A nanobody against an Lrp/AsnC family regulator from Halosolutus

We start with a nanobody of 121 residues that has no clear seat on its target: the modelling cannot say with confidence how the two fit together. The target is an Lrp/AsnC family transcriptional regulator from Halosolutus, possibly just one domain of it. Every structure and outcome here is computed, and none is measured.

Here is the target: MGDSDTIDRELLLAVLDESQPATVPDLAASLDAHPMTVERHCERLQRSGEIRQCTGGAYTLSEGVRTDRTAAD

And here is the starting nanobody: QVQLVESGGGLVQAGGSLRLSCTASGYLSVFNLLAWYRQAPGKERELVAAIRKDGSTNYADSVKGRFTISRDNTKNTVSLQMDSLKPEDTAVYYCNAKLNVPGSGSVLDFWGQGTQVTVSS

Modelled complex:
Amino acid sequence: MGDSDTIDRELLLAVLDESQPATVPDLAASLDAHPMTVERHCERLQRSGEIRQCTGGAYTLSEGVRTDRTAAD
Amino acid sequence: QVQLVESGGGLVQAGGSLRLSCTASGYLSVFNLLAWYRQAPGKERELVAAIRKDGSTNYADSVKGRFTISRDNTKNTVSLQMDSLKPEDTAVYYCNAKLNVPGSGSVLDFWGQGTQVTVSS
Repeated sequence: MGDSDTIDRELLLAVLDESQPATVPDLAASLDAHPMTVERHCERLQRSGEIRQCTGGAYTLSEGVRTDRTAAD
Repeated sequence: QVQLVESGGGLVQAGGSLRLSCTASGYLSVFNLLAWYRQAPGKERELVAAIRKDGSTNYADSVKGRFTISRDNTKNTVSLQMDSLKPEDTAVYYCNAKLNVPGSGSVLDFWGQGTQVTVSS
């Protein structure tokens, strides 16, 4: 579906920091993005060492990754 | 680090106009709410205007009829048109973006560094 095939790396990491461990469908819902687009970005981030995959296919941030966000309650 | 960047601030005479703009490295259309806040010295930060994904807007009573928030997804900007400016509008104006995270039930909140607006008599 065209124009939303790019996800901001920093936003994905911030969402993951808030909701980890998170699956591709979880991330897609948060980012309003197609699951295939999310999976493509997750594979890239995994190769770069920024995220890692847990048992069950969910993702978490790798040790030492920083994000800059504020969670509101 | 999600980065929101404001521009368009400056010095203007009372009765004048300014247009503030805010952009980000990622698409602003992803956010559930985009907003402008302002903070005058020694005062608390206050909401000025907000726009939701569906385009609906909300304004502080003190700016209704004078300020207009808008979003341009093609330019990846959210803007605040400020007309009929008054000295009491003098403040640092901050861009704010909120993202719902359904899995945790939380809302992520991102801020720009702010742009100064000064309205002289």

Residues are numbered sequentially along each chain, not by an antibody scheme. Each design is made from, and compared with, the best one so far, which I call the parent sequence.

The first design changes the binder's Phe110 to Trp, in CDR3, the third binding loop. The predicted interaction loses strength against the parent sequence. Tryptophan offers a larger ring system and a hydrogen bond donor, but neither version is placed reliably, so no contact explains the loss.

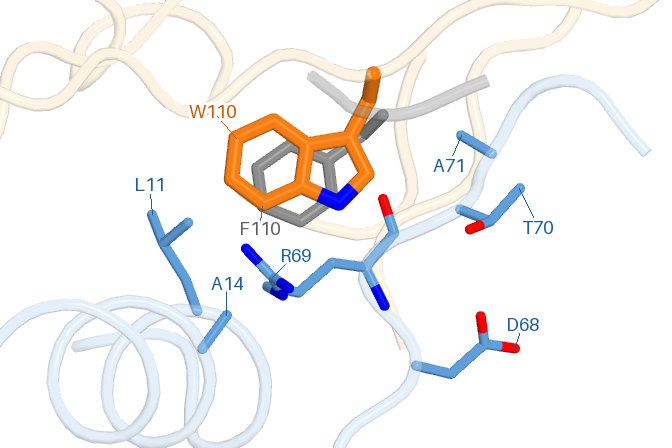
Phe110 to Trp, with the old side chain in gray, the new one in orange, and target residues including Leu11, Ala14 and Asp68 in blue. Throughout, dashed lines are the polar contacts of just the one model drawn; the text follows the consensus of the predictions, so the two can differ.

Staying in CDR3, we take Leu99 to Glu and Leu108 to Thr. Predicted binding is weaker. Two hydrophobic side chains become polar, which may remove surface useful for packing, though the binder's position remains unresolved.

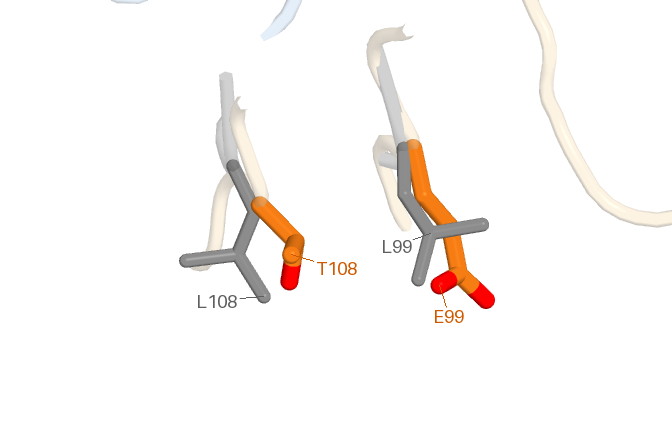
Leu99 to Glu and Leu108 to Thr, with the old binder laid onto the new pose and no target residue near enough to draw.

Now the binder's Leu99 goes to Ala on its own. The computed affinity is lower than that of the parent sequence. Alanine trims the side chain without adding charge, so leucine's bulk may matter, although we have no dependable complex in which to check.

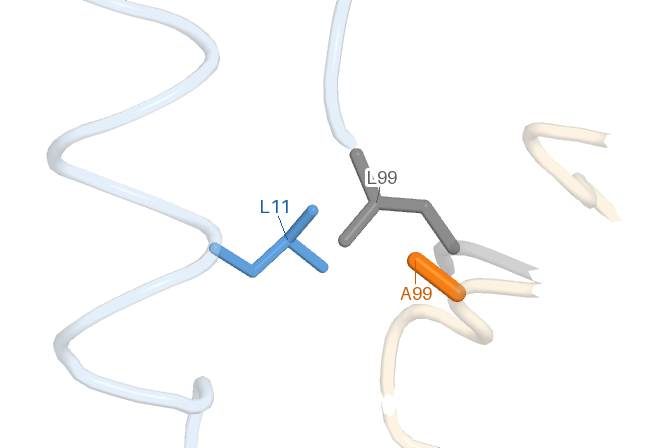
Leu99 to Ala near target Leu11, with the old binder laid onto the new pose.

The next design pairs Leu99 to Phe with Leu108 to Asp. Predicted affinity is compromised. One binder position stays hydrophobic but grows, while the other becomes short and acidic. The docking is still uncertain, and either mutation could be responsible.

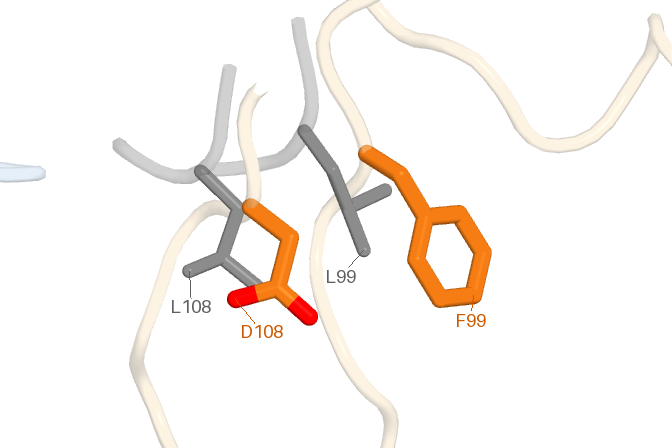
Leu99 to Phe and Leu108 to Asp, with the old binder superposed on the new pose and no target residue within drawing range.

Over in the first binding loop, CDR1, we change Gly26 to Lys. The modelled complex is weaker. Replacing glycine restricts the backbone, and lysine adds a positive charge, but without a settled arrangement we cannot tell whether either is the cause.

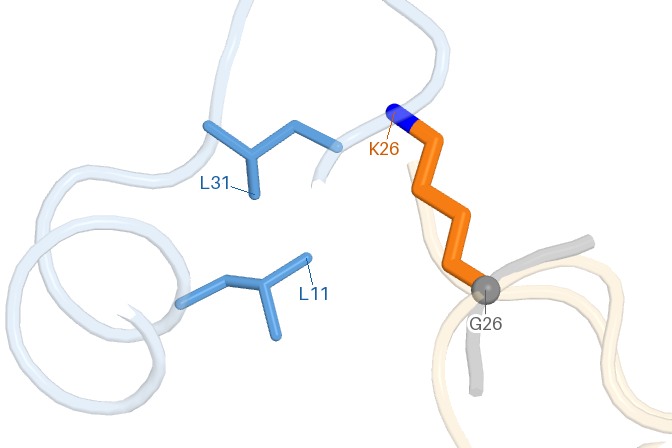
Gly26 to Lys with target Leu11 and Leu31, the old binder laid onto the new pose.

Back in CDR3, Val101 goes to Ser and Asp109 to His. The computed interaction falls below that of the parent sequence. The loop gives up both a small hydrophobic group and a negative charge, and there are no trustworthy contacts to separate their effects.

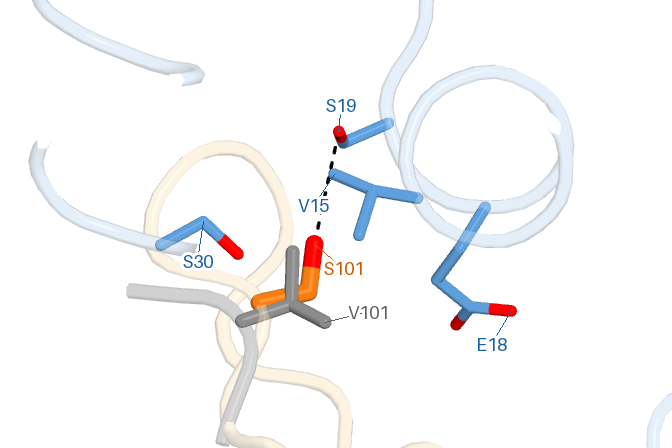
Val101 to Ser with target Val15, Glu18, Ser19 and Ser30.

Then we combine Gly26 to Phe in CDR1 with Leu99 to Tyr in CDR3. Binding is predicted to be weaker. Aromatic rings often make good interface anchors, yet adding these two leaves the nanobody without a definite site.

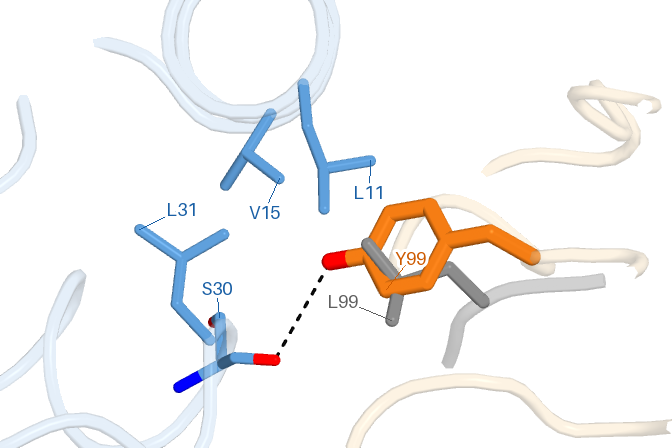
Leu99 to Tyr with target Leu11, Val15, Ser30 and Leu31.

Another design across those loops takes Phe31 to Ala and Leu99 to Glu. Its expected affinity is lower. Both mutations strip away hydrophobic surface, a plausible cost, though the placement is too uncertain to confirm it.

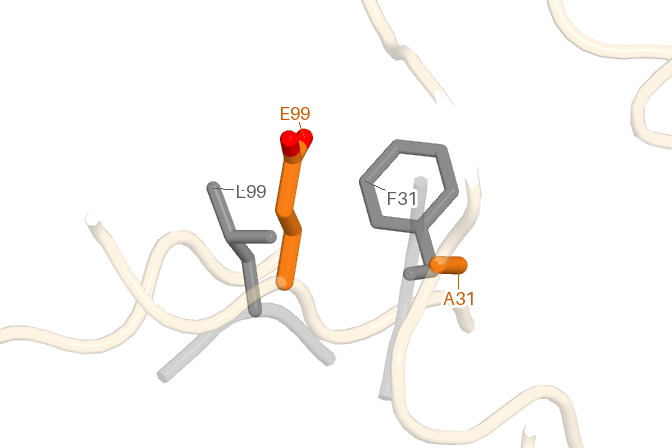
Phe31 to Ala and Leu99 to Glu, with the old binder overlaid on the new pose and no target residue close enough to show.

Next come Val30 to Leu in CDR1 and Asn100 to Ser in CDR3. Predicted affinity suffers. These are mild substitutions, one a little larger and one a little smaller, and the structures offer no explanation. The starting nanobody is still our parent sequence.

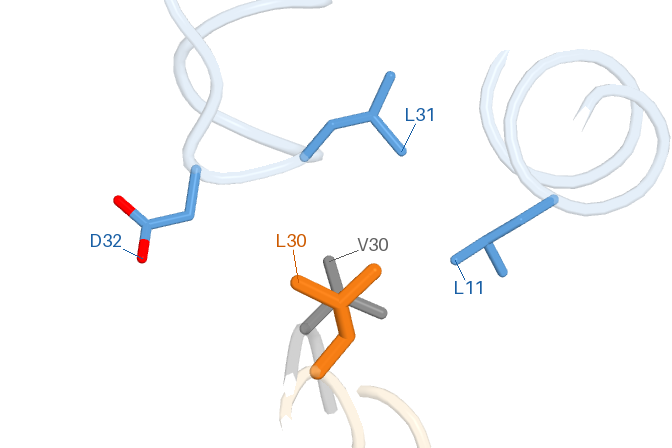
Val30 to Leu with target Leu11, Leu31 and Asp32.

Now we change Gly103 to Val, in the middle of CDR3. The modelled complex is far tighter, and this design becomes the parent sequence. For the first time the nanobody has a well-defined position, with Val103 resting against Asp26 on a target helix. Glycine has no side chain to offer there and allows a loop many shapes, whereas branched valine allows few. My inference is that so large a gain reflects a better-organized loop as well as the new contact.

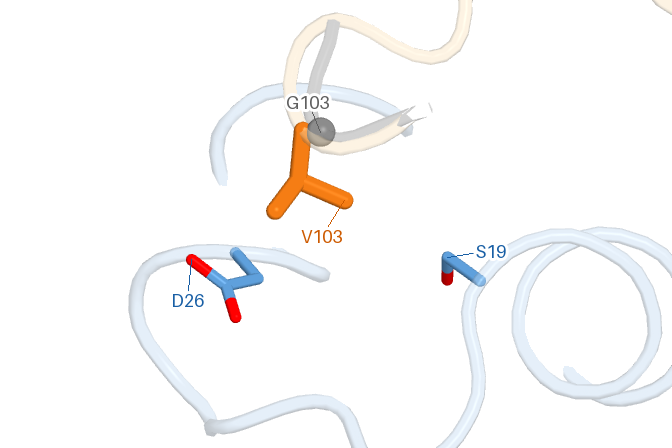
Gly103 to Val with target Ser19 and Asp26.

On that background, the binder's Ser104 goes to Arg and Phe110 to Trp. The predicted interaction gains strength, and both mutations are carried forward. Ser104 only grazes the target's Glu18, while the longer arginine lies against Ser19 and hydrogen bonds to the backbone of Ser19 and Gln20. A target loop can leave backbone carbonyls exposed, and these suit arginine's donor groups.

At binder position 110, phenylalanine touches target Leu11 and Ala14, and tryptophan keeps only Leu11. The binder's Ser106 and Leu108 also lose their packing against target Glu18 and Ala14, respectively. The mutations arrive together, so this design cannot assign the gain to either.

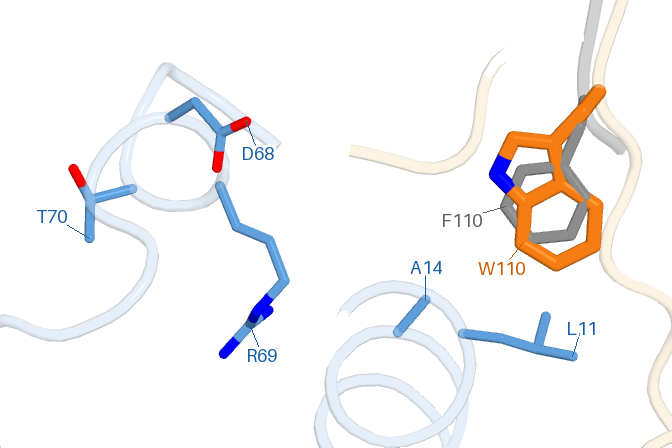
Phe110 to Trp with target Leu11, Ala14, Asp68, Arg69 and Thr70.

Toward the two ends of CDR3, we take Lys98 to Glu and Asp109 to Thr. Predicted binding is stronger, and both join the parent sequence. Position 98 makes no lasting contact with the target, before or after. Neither does Asp109, but Thr109 forms a backbone-to-backbone hydrogen bond with the target's Thr70. Threonine favors an extended backbone, which may help line up that bond. The charge reversal at 98 could also act on the loop's shape, and we cannot separate the two.

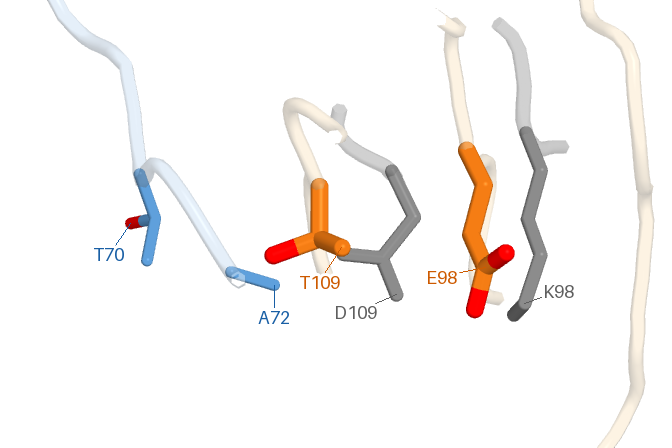
Lys98 to Glu and Asp109 to Thr with target Thr70 and Ala72.

In CDR1, we change Phe31 to Tyr. The computed affinity is higher, so the mutation stays. Both rings lie against the target's Leu11, and the added hydroxyl has no evident partner on the target. Elsewhere, the binder's Asn100 gains a backbone hydrogen bond to target Ser30, while its Ser25 loses a hydrogen bond to target Asp8. That suggests a small shift in seating. The gain belongs to tyrosine, but its own contacts do not explain it.

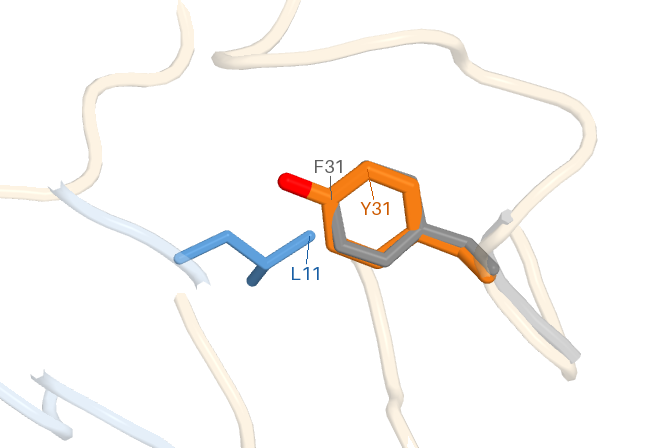
Phe31 to Tyr with target Leu11.

We return to CDR3 with Leu99 to Pro. Predicted affinity is severely compromised, and the parent sequence stands. In the parent sequence, Leu99 meets the target's Leu11, one hydrophobic side chain against another. With proline, the whole binder loses its defined placement. Proline has less reach, lacks a backbone NH and constrains the chain, so it probably disturbs both the packing and the loop. The earlier loss with alanine also fits a need for leucine's reach.

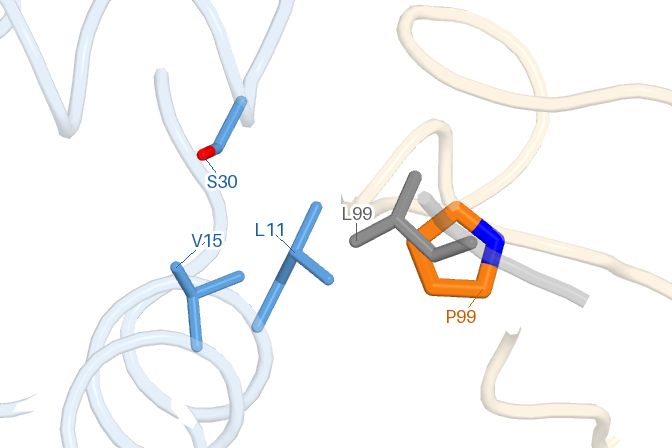
Leu99 to Pro with target Leu11, Val15 and Ser30.

Further along that loop, Pro102 goes to Val and Leu108 to Arg. The modelled complex is far weaker, and neither is kept. Pro102 sits against target Ala29 and Ser30; valine retains Ala29 and makes a backbone hydrogen bond to Ser30, while the binder's Asn100 loses its own. Leu108 by now nestles among target Ala14, Val15, Glu18 and Arg69. Arginine trades that packing for a hydrogen bond to the Ala14 backbone and a salt bridge with target Asp68, which also gains a hydrogen bond from the binder's Trp110.

So we have new polar contacts and a much poorer prediction. They may not repay the loss of leucine's snug fit, of proline's rigidity, or of both.

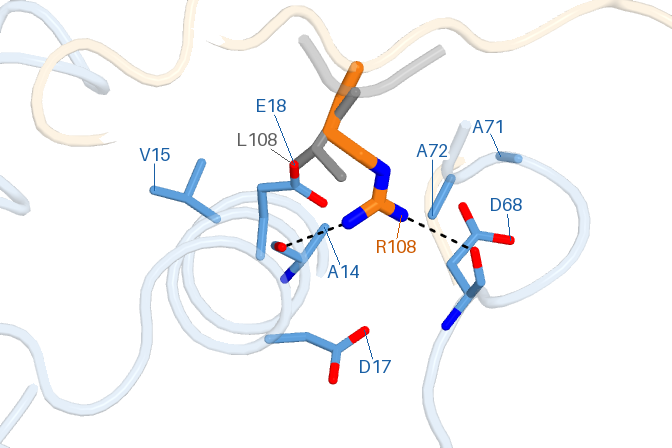
Leu108 to Arg with target residues including Ala14, Val15, Glu18 and Asp68.

Now we reverse an earlier binder mutation, taking Trp110 to Phe. The predicted interaction keeps about the strength of the parent sequence, which retains its tryptophan. Phenylalanine holds on to target Leu11 and adds Ala14. The bond from binder Ser25 to target Asp8 returns, and the one from binder Asn100 to target Ser30 goes. Either ring seems to serve. That hints that Arg104 mattered more in the earlier pair, although the background has changed since then.

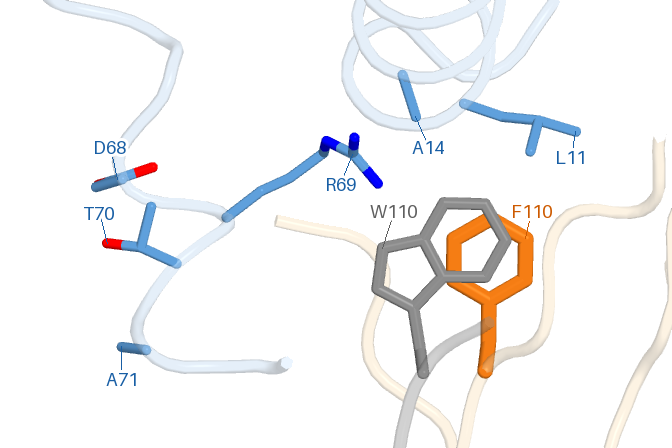
Trp110 to Phe with target Leu11, Ala14 and Asp68 through Ala71.

The next design combines Val30 to Met in CDR1 with Val103 to Lys in CDR3. Predicted binding is weaker, so both valines stay. Methionine touches the same target residues as Val30, Leu11 and Leu31. Lysine keeps the contact with target Asp26, adds a salt bridge to it, leans on Ser19 and hydrogen bonds to the Pro21 backbone. The binder's Asn100 loses its bond to target Ser30.

These contacts do not readily explain the decline. Perhaps flexible lysine steadies the loop less well than valine, or methionine fits less neatly.

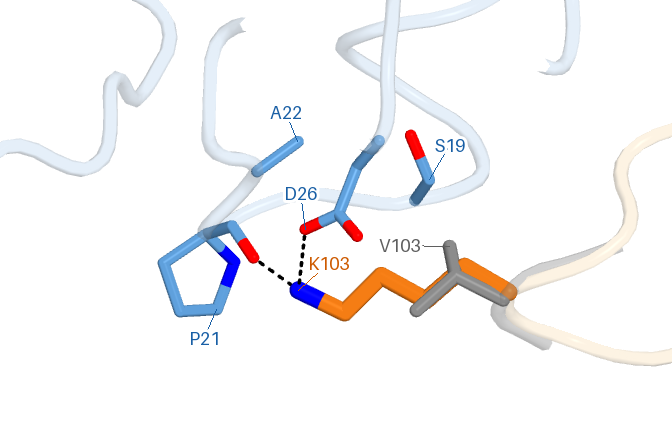
Val103 to Lys with target Ser19, Pro21, Ala22 and Asp26.

Then we take the binder's Trp110 to Tyr. The expected affinity is lower, and the mutation is dropped. Tyrosine leaves target Leu11 and only brushes Ala14. Other contacts go too: binder Val2 with target Glu10, Asn100 with target Ser30, and Leu108 with target Ala14. Since phenylalanine is tolerated, the smaller ring is unlikely to be the problem. More probably, the hydroxyl is poorly accommodated and displaces the ring from this hydrophobic patch.

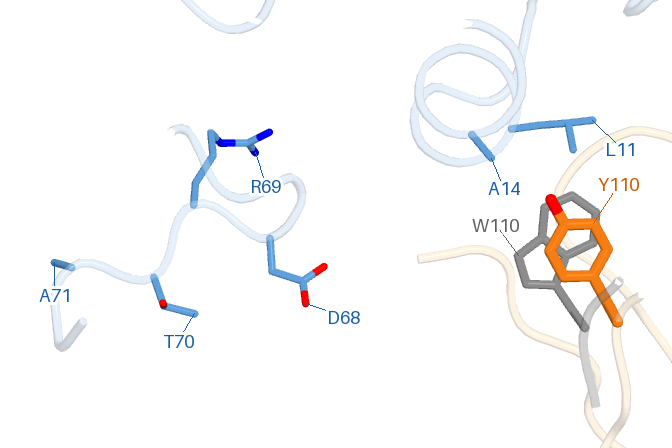
Trp110 to Tyr with target Leu11, Ala14 and Asp68 through Ala71.

Now Tyr31 goes to Leu in CDR1, and Leu99 to Glu in CDR3. Predicted affinity is heavily compromised, and the parent sequence is unchanged. Both original side chains press on the target's Leu11, and without them the model no longer settles on a binding position. Putting a carboxylate beside that leucine is probably costly, though losing the aromatic ring may contribute.

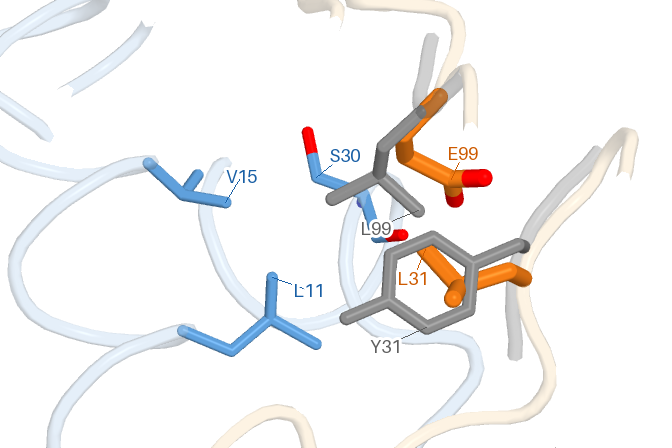
Tyr31 to Leu and Leu99 to Glu with target Leu11, Val15 and Ser30, the variant laid onto the earlier design's pose.

The best design overall is therefore the one carrying Phe31 to Tyr, Lys98 to Glu, Gly103 to Val, Ser104 to Arg, Asp109 to Thr and Phe110 to Trp. It is predicted to bind far better than the start, with a confidently modelled interface.

Here is its sequence: QVQLVESGGGLVQAGGSLRLSCTASGYLSVYNLLAWYRQAPGKERELVAAIRKDGSTNYADSVKGRFTISRDNTKNTVSLQMDSLKPEDTAVYYCNAELNVPVRGSVLTWWGQGTQVTVSS

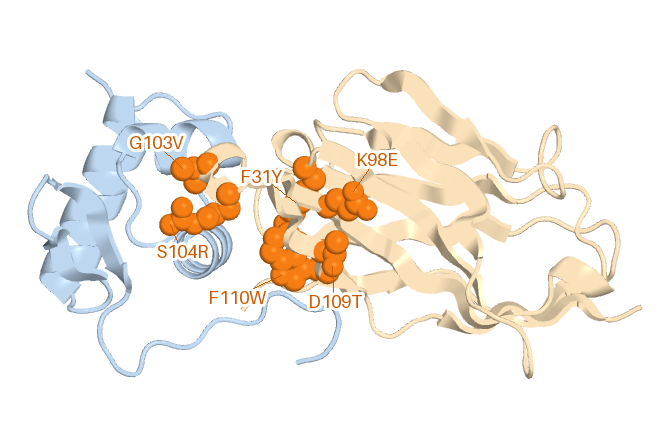
The whole final complex, with the target in pale blue, the binder in pale orange, and side chains that differ from the start as orange spheres.

So what does this target want from a binder? The predictions favor a hydrophobic cover over its helical Leu11, supplied here by the binder's Val2, Val30, Tyr31, Leu99 and Trp110. They prefer leucine at 99, tyrosine over phenylalanine at 31, and tryptophan or phenylalanine at 110. Alongside, the binder's Leu108 fills the patch around target Ala14 and Val15.

They also favor a CDR3 with compact, conformationally restricted residues: Val101 against target Glu18, Pro102 against Ala29 and Ser30, and especially Val103 against Asp26. Polar contacts complete the interface, with binder Arg104 reaching the backbone of target Ser19 and Gln20, Ser106 bonding to target Glu18, and Lys53 pairing with target Asp32. The binder's Glu98 and Thr109 are favored as a pair.

The predictions argue against glycine at binder position 103, proline or alanine at 99, and tyrosine at 110. Designs with a charge at 99, 103 or 108 also fare worse, though always in the company of another mutation. On this surface, the predictions favor keeping close packing and a well-defined loop over trading them for extra salt bridges.